An exposed tryptophan, just ahead of the two active-site cysteines, is the landmark of this site on bacterial thioredoxin. The design set against it is a 70-residue minibinder with three helices. Nothing here is measured: all structures and effects on binding are computed predictions.

Target sequence: MSAAGSSETSGSSTVAVTDDSFSQDVLSSSTPVLVDFWATWCGPCKMVAPVLEEIAAEKAGALTVAKLDVDENPATARDFQVVSIPTMILFKDGEPVKRIVGAKGKAALLRELSDIV

Starting binder: QSMRELFLRNYLENRPEMRAYYRENKAEYLRIARLVEEGKIGELSDEQWDIYDKLWTYEEYEKLLKARQQ

Backbone model:
């Protein structure tokens, strides 16, 4: 896979979502969406980012992994009561069905997701 | 940037019990942070991930306060 480049969907297995796009890209999605709430000043968020890229690539078609920058998108972070980062929320059929708080390695994240995806 | 101070204050104010945990684990946290800076996150155990996740906000808050003095 020769993917590289921007934070947009073209060069990464994860997709960026915003306050404006959240309803369409997450709540109306036909696949489960794992939303990573992050910020540039969050060290553990940066550690989790490559792990999430791996998971997104491995589960393409079955799971969408989205990233939401809480500095740029505070309304959605507030709506889902995100008070610490990283927080990952798994959405299925428009509903939050699992909440994973804190940075975890790949095996731990896969264990958290195993009952749903 | 504007959310940074809000989140960091909320972490510190909503986890007062972590003050003792930080003092007890600061040395281990600093060793973990060095591994993270060296790109060695694959060497961290689940317990080390948890320590880092619980304590990183104390260092980030200190950086925020230092930046304000500049």
């Amino acid at each position: 896979m020769s993917a590289a480049g921007s934070s947009e969907t073209s060069g990464s297995s994860t997709v960026a979502v915003t306050d404006d796009s959240f309803s369409q890209d997450v709540l109306s999605s036909s696949t489960p969406v794992l939303v990573d709430f992050w910020a540039t000043w969050c060290g553990p968020c940066k550690m989790v980012a490559p792990v999430l890229e791996e998971i997104a690539a491995e589960k393409a078609g079955a799971l969408t992994v989205a990233k939401l920058d809480v500095d740029e998108n505070p309304a959605t972070a507030r709506d889902f009561q995100v008070v610490s980062i990283p927080t990952m929320i798994l959405f299925k059929d428009g509903e939050p069905v699992k909440r994973i708080v804190g940075a975890k390695g790949k095996a731990a994240l896969l264990r958290e997701l195993s009952d749903i995806v | 940037q504007s959310m940074r101070e809000l989140f960091l204050r909320n972490y510190l104010e909503n986890r007062p019990e972590m003050r003792a945990y930080y003092r007890e684990n600061k040395a281990e946290y600093l060793r973990i942070a060095r591994l993270v800076e060296e790109g060695k996150i694959g060497e961290l155990s689940d317990e080390q991930w948890d320590i880092y996740d619980k304590l990183w906000t104390y260092e980030e808050y200190e950086k925020l306060l230092k930046a304000r003095q500049q």

At the start, the binder's first helix lies against the target's Trp41 and nearby Val70, Pro74 and Val83. Its second helix reaches target Met47, and its third spans target Trp41, Pro44, Ala103 and Arg111. Each mutant is made from the running best and compared with it.

## Mutant 1: Leu12→Met + Trp56→Asn

Binder Leu12, in helix 1, has no lasting contact, while Trp56, in helix 3, rests against target Trp41, Cys42, Pro44 and Ile85. Predicted binding is greatly improved, and both changes enter the running best.

Asn56 touches only target Pro44, and Met12 stays clear. Binder Trp49 gains target Val51, and binder Asp53 settles against target Ala103. Removing the bulky indole may let helix 3 seat better, though neither change is tested alone.

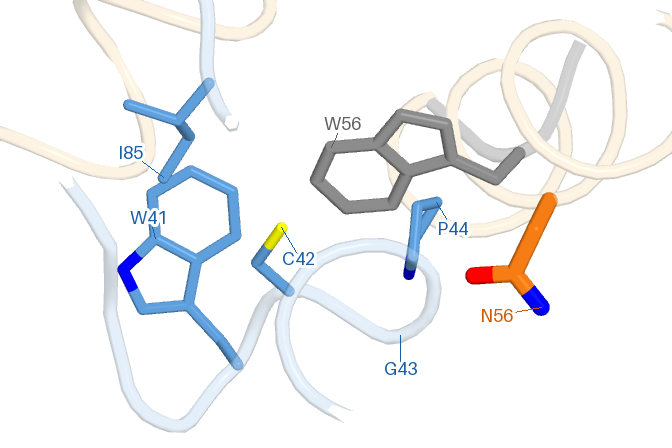
Trp56→Asn, with the old side chain gray, the new one orange, and target residues including Trp41, Pro44 and Ile85 blue. The close-ups each come from a single predicted structure, whose polar contacts are dashed; the text goes by what most predictions agree on, which may be fewer bonds.

## Mutant 2: Leu6→Phe + Glu38→Gln

Neither Leu6 in helix 1 nor Glu38 in helix 2 consistently touches the target. The pair is predicted to be harmless but no better, so the running best stands.

Phe6 reaches target Val83 and binder Phe7 adds target Ser84, while Gln38 remains free. This extra contact apparently contributes little.

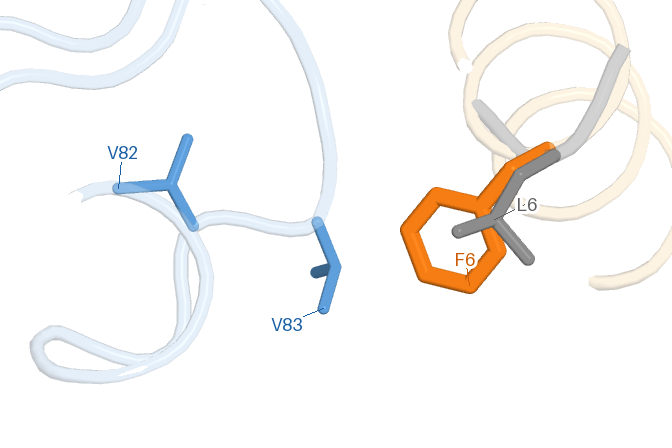
Leu6→Phe beside target Val82 and Val83.

## Mutant 3: Asn10→Glu + Val36→Ile + Tyr52→Phe

Asn10 in helix 1 grazes target Val83, Val36 in helix 2 meets target Met47, and Tyr52 in helix 3 covers target Pro44 and Met47. The combination is expected to hurt and is dropped.

Glu10 lies more firmly on Val83, and the other two keep their partners. The contacts do not explain the loss, although a charge beside a nonpolar valine could be costly.

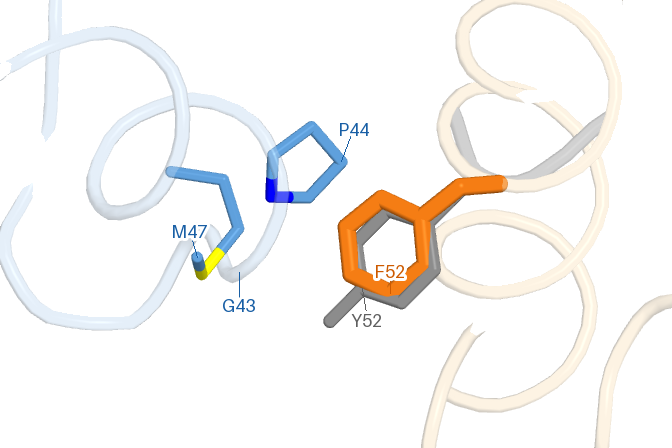
Tyr52→Phe with target Gly43, Pro44 and Met47.

## Mutant 4: Met3→Ala + Phe7→Val + Leu44→Met

In helix 1, Met3 touches target Asp71 and Pro74, and Phe7 nestles among target Trp41, Val70, Val82, Val83 and Ile85. Binder loop residue Leu44 brushes target Met47. These changes are predicted to be severely damaging and are not kept.

Ala3 makes only glancing contacts. Val7 touches target Trp41, Val83 and Ser84 but loses the rest of the pocket, while Met44 closes onto Met47. The shorter helix 1 side chains probably leave hydrophobic surface unfilled.

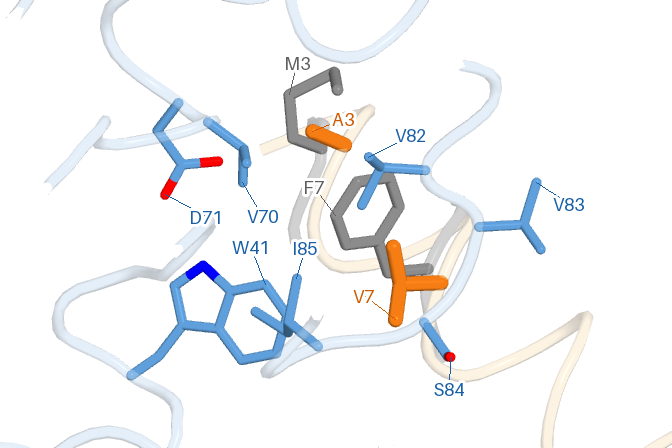
Phe7→Val + Met3→Ala among target residues including Trp41, Val70, Asp71 and Val83.

## Mutant 5: Leu8→Tyr + Ile41→Trp + Asp53→Leu

Leu8 in helix 1 leans on target Trp41, and the binder's loop residue Ile41 on target Met47. Asp53 in helix 3 lies against target Gly102 and Ala103, hydrogen bonding to the latter's backbone. Predicted binding is sharply reduced, and the mutant is discarded.

No reliable bound arrangement emerges, so new contacts cannot be read. Leucine's side chain cannot form the hydrogen bond, and the larger rings may crowd the interface.

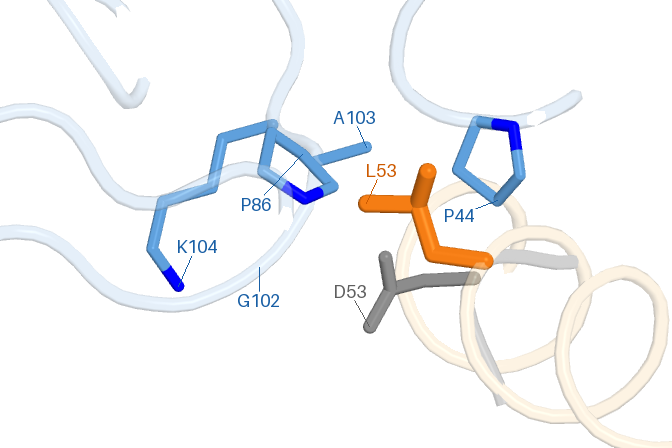
Asp53→Leu laid onto the earlier design's pose, near target Pro44, Gly102 and Ala103.

## Mutant 6: Tyr52→Leu + Asp53→Leu + Asn56→Leu

Along helix 3, Tyr52 covers target Pro44 and Met47, Asp53 bonds to target Ala103, and Asn56 touches Pro44. The three leucines are predicted to destabilize the complex greatly, and none is retained.

The binder shifts. Leu52 disengages, Leu53 lies against target Met47, Val48, Ala103 and Lys104 without the hydrogen bond, and Leu56 meets Pro44 and Met47. Despite some gains elsewhere, binder Leu8 and Val36 lose their partners. Generic hydrophobic contact seems a poor substitute for a ring and a directional bond.

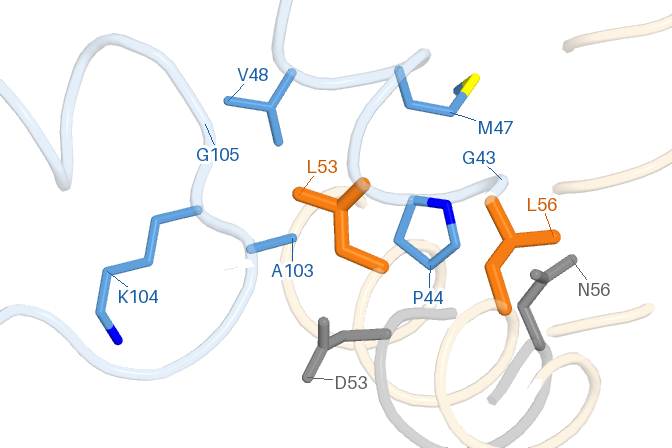
Asp53→Leu + Asn56→Leu near target Pro44, Met47, Val48 and Ala103.

## Mutant 7: Phe7→Trp + Ile41→Val + Asp53→Glu

Binder Phe7 fills the pocket beside target Trp41, binder Ile41 touches target Met47, and Asp53 bonds to target Ala103. Together the changes are expected to hurt badly, leaving the running best in place.

Trp7 keeps the pocket and adds target Ser84, Val41 retains Met47, and Glu53 preserves the bond while adding target Pro44. Binder Met3, however, loses target Asp71 and Pro74. Larger side chains may prop the binder away from the surface even when their chemistry is conserved.

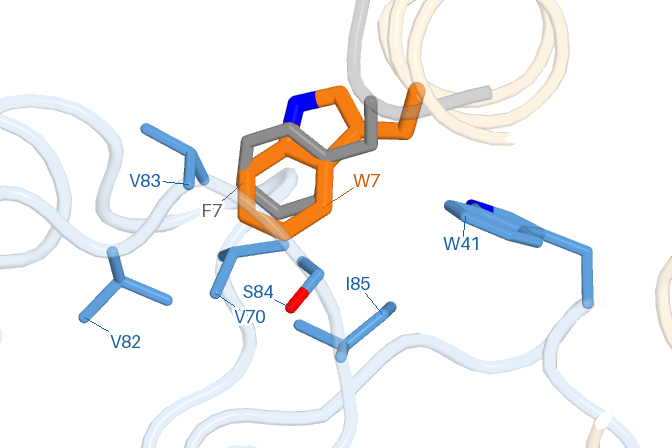
Phe7→Trp amid target Trp41, Val70 and Val82 through Ile85.

## Mutant 8: Arg4→Leu + Tyr11→Val

In helix 1, Arg4 lies against target Trp41, and Tyr11 skims target Ser84. This pair is predicted to be very harmful and is set aside.

Leu4 still meets Trp41, but Val11 has no regular partner. Binder Leu8 loses Trp41, and binder Met3 trades target Asp71 for Val70. Arginine can lay its charged group over an indole, so losing that interaction may contribute.

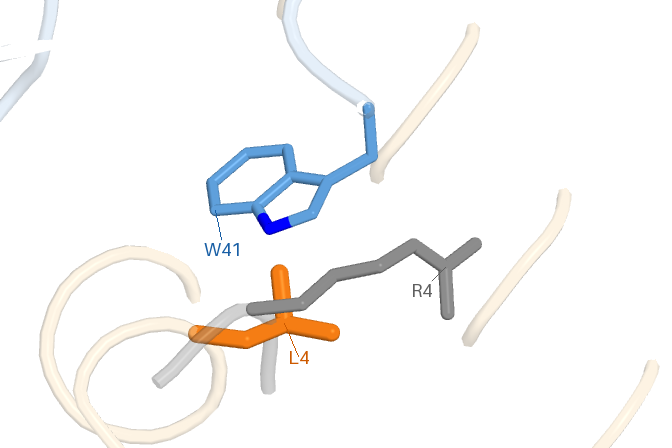
Arg4→Leu beside target Trp41.

## Mutant 9: Met3→Lys + Arg4→Val + Tyr52→Phe

Binder Met3 contacts target Asp71 and Pro74, Arg4 flanks target Trp41, and Tyr52 covers target Pro44 and Met47. Predicted binding is much reduced, so the running best stays.

Lys3 keeps only Asp71, while Val4 and Phe52 retain their predecessors' partners. Binder Leu8 leaves Trp41, and binder Trp49 leaves target Val48. Poorer packing at the start of helix 1 is a plausible cause, and valine is also a weak helix former.

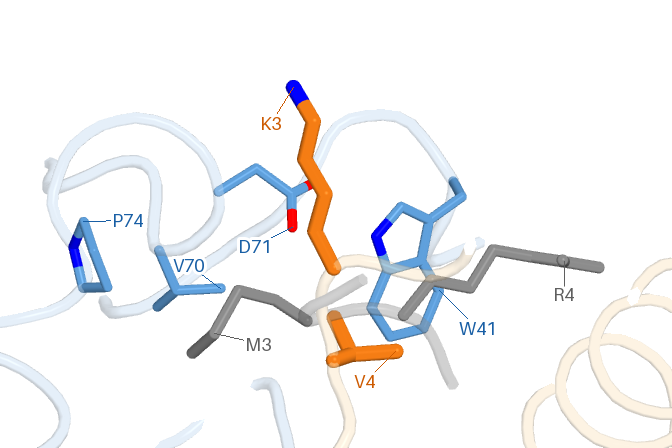
Met3→Lys + Arg4→Val with target Trp41, Val70, Asp71 and Pro74.

## Mutant 10: Met3→Tyr + Tyr52→Phe

Again, binder Met3 starts on target Asp71 and Pro74, and Tyr52 on target Pro44 and Met47. The mutant is predicted to destabilize the complex strongly and is not carried forward.

Tyr3 moves to target Trp41 and Val70 and hydrogen bonds to the backbone of target Val82, while Phe52 keeps the same partners. Binder Phe7 loses Val82, and binder Leu8 loses Trp41. The tyrosine seems to gain its bond at its neighbours' expense.

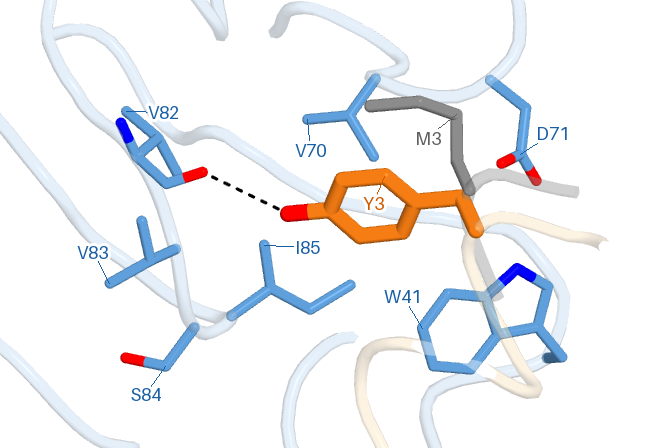
Met3→Tyr near target Trp41, Val70, Asp71 and Val82.

## Mutant 11: Tyr11→Phe + Gly42→Ser + Tyr52→Phe

Binder Tyr11 just reaches target Ser84, Gly42 sits in a binder loop without a partner, and Tyr52 covers target Pro44 and Met47. The set is predicted to be advantageous, and all three changes join the running best.

Phe11 and Ser42 make no lasting contact, Phe52 keeps Pro44 and Met47, and binder Met3 gains target Val70. No single change can take the credit. Still, this nonpolar patch appears not to need a hydroxyl, suggesting that the accompanying changes caused the losses in mutants 3, 9 and 10.

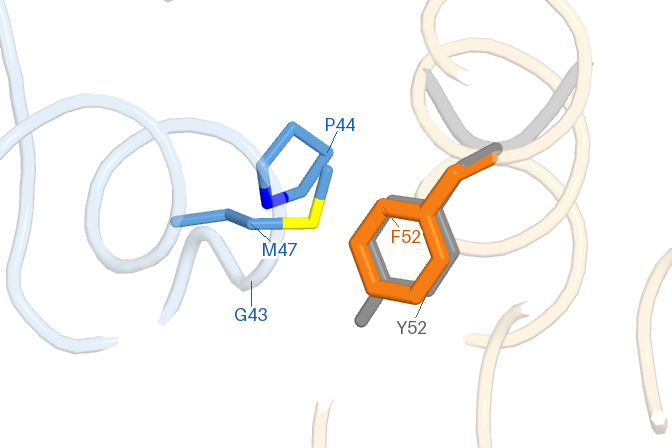
Tyr52→Phe alongside target Gly43, Pro44 and Met47.

## Mutant 12: Arg4→His + Asn56→Tyr + Glu60→Tyr

Binder Arg4 rests on target Trp41; in helix 3, Asn56 touches target Pro44 and Glu60 grazes Trp41. Predicted binding is essentially unchanged, and the changes are not adopted.

His4 and Tyr60 both meet Trp41, and Tyr56 spans target Gly43 and Pro44. Binder Leu8 loses Trp41, so gains and losses may cancel. Position 56 can apparently accommodate a ring, at least in this company.

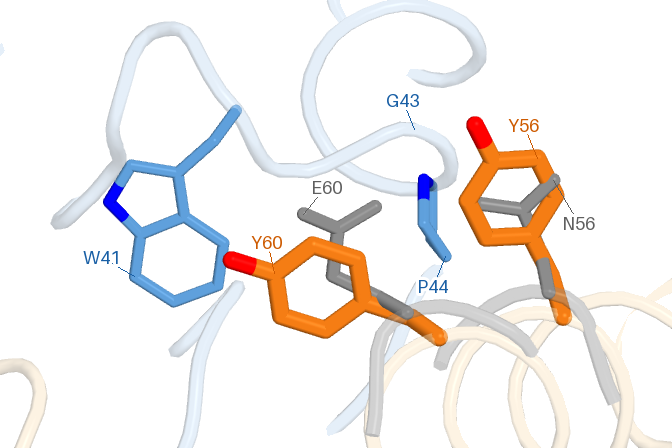
Asn56→Tyr + Glu60→Tyr with target Trp41, Gly43 and Pro44.

## Mutant 13: Arg4→Leu + Asp53→Gly

Binder Arg4 flanks target Trp41, and Asp53 holds the backbone of target Ala103. These changes are predicted to be highly damaging and are dropped.

Leu4 keeps Trp41, but Gly53 only brushes target Pro44 and Ala103, without the hydrogen bond. Binder Leu8, Trp49 and Phe52 all lose some contact. Glycine probably loosens helix 3, although Arg4→Leu, also present in mutant 8, may share the blame.

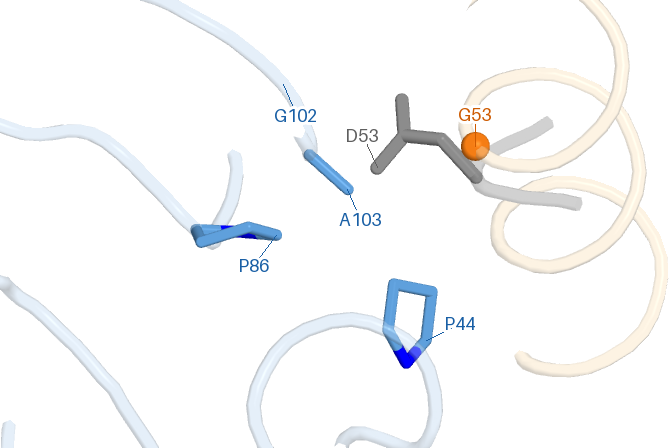
Asp53→Gly near target Pro44, Pro86, Gly102 and Ala103.

## Mutant 14: Met3→Tyr + Trp49→Glu + Phe52→Val

Binder Met3 now touches target Val70 and Pro74. In helix 3, Trp49 sits among target Met47, Val48, Val51 and Ala103 through Gly105, and Phe52 covers target Pro44 and Met47. The combination is expected to hurt severely and is discarded.

The binder cannot be placed with confidence. Replacing a well-enclosed indole with a charge is a likely cause, but the other changes may contribute.

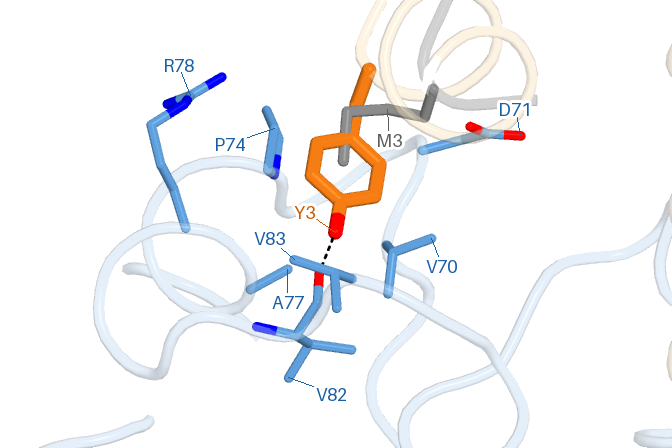
Met3→Tyr with target residues including Val70, Pro74 and Val82.

## Mutant 15: Leu6→Phe + Lys40→Arg

Neither Leu6 in helix 1 nor Lys40 in a binder loop has a regular target partner. The pair is predicted to be tolerated, without a gain, and the running best holds.

Arg40 stays free, and Phe6 again reaches target Val83. As in mutant 2, covering more of this valine seems to add little.

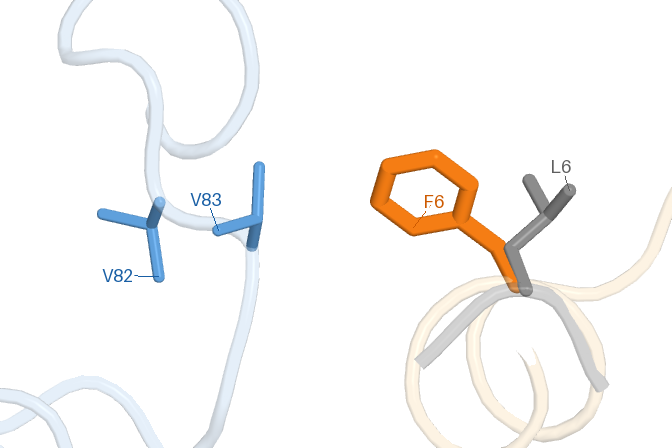
Leu6→Phe next to target Val82 and Val83.

## Mutant 16: Met3→His + Val36→Trp + Asp46→Met

Binder Met3 lies on target Val70 and Pro74, Val36 touches target Met47, and Asp46 in helix 3 forms a salt bridge with target Arg111. Predicted binding is greatly reduced, and the changes are not kept.

His3 meets target Pro74, Ala77 and Arg78, and Trp36 covers target Lys46 and Met47. Binder Met46 touches target Ala108, but the salt bridge is gone. That loss and the departure from Val70 are both plausible causes.

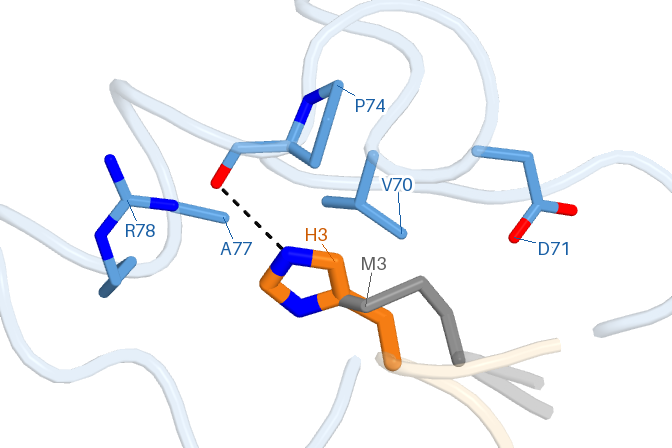
Met3→His near target Val70, Pro74, Ala77 and Arg78.

## The resulting design

The overall best is mutant 11, carrying Tyr11→Phe + Leu12→Met + Gly42→Ser + Tyr52→Phe + Trp56→Asn. Its predicted binding is greatly improved over the start. Its confidently modelled interface also includes a hydrogen bond from binder Asn10 to the backbone of target Val83.

Final binder: QSMRELFLRNFMENRPEMRAYYRENKAEYLRIARLVEEGKISELSDEQWDIFDKLNTYEEYEKLLKARQQ

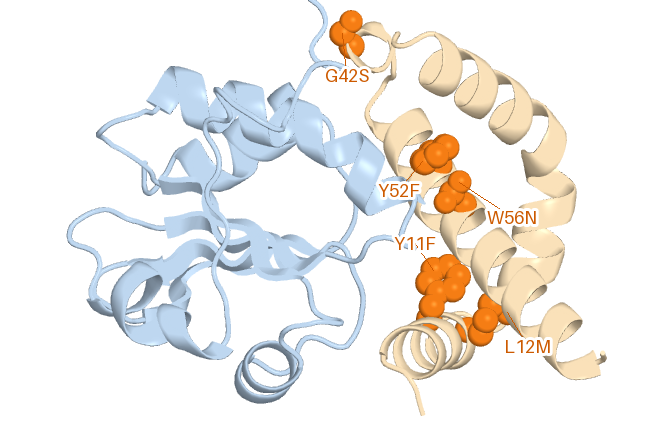
The whole final complex, with the target pale blue, the binder pale orange, and side chains that differ from the start as orange spheres.

## What this target wants

Because every mutant combines changes, preferences at single positions are inferences. On binder helix 1, the predictions favor Phe7 in the hydrophobic pocket beside target Trp41, Arg4 and Leu8 against that tryptophan, and a flexible, nonpolar Met3 over target Val70 and Pro74.

On helix 3, they favor the large ring of Trp49 between target Val48 and Ala103, and an aromatic residue at 52 over target Pro44 and Met47. Two short acidic side chains complete the fit: Asp53 for the backbone of target Ala103, and Asp46 for target Arg111. At binder position 56, asparagine appears sufficient and tryptophan is best avoided, while positions 6, 38 and 40 seem to leave room for variation.

The predictions argue against shrinking the central rings, replacing the acidic anchors with nonpolar residues, or enlarging side chains that already fit. An added contact tends to bring no predicted gain when it costs a neighbour its place.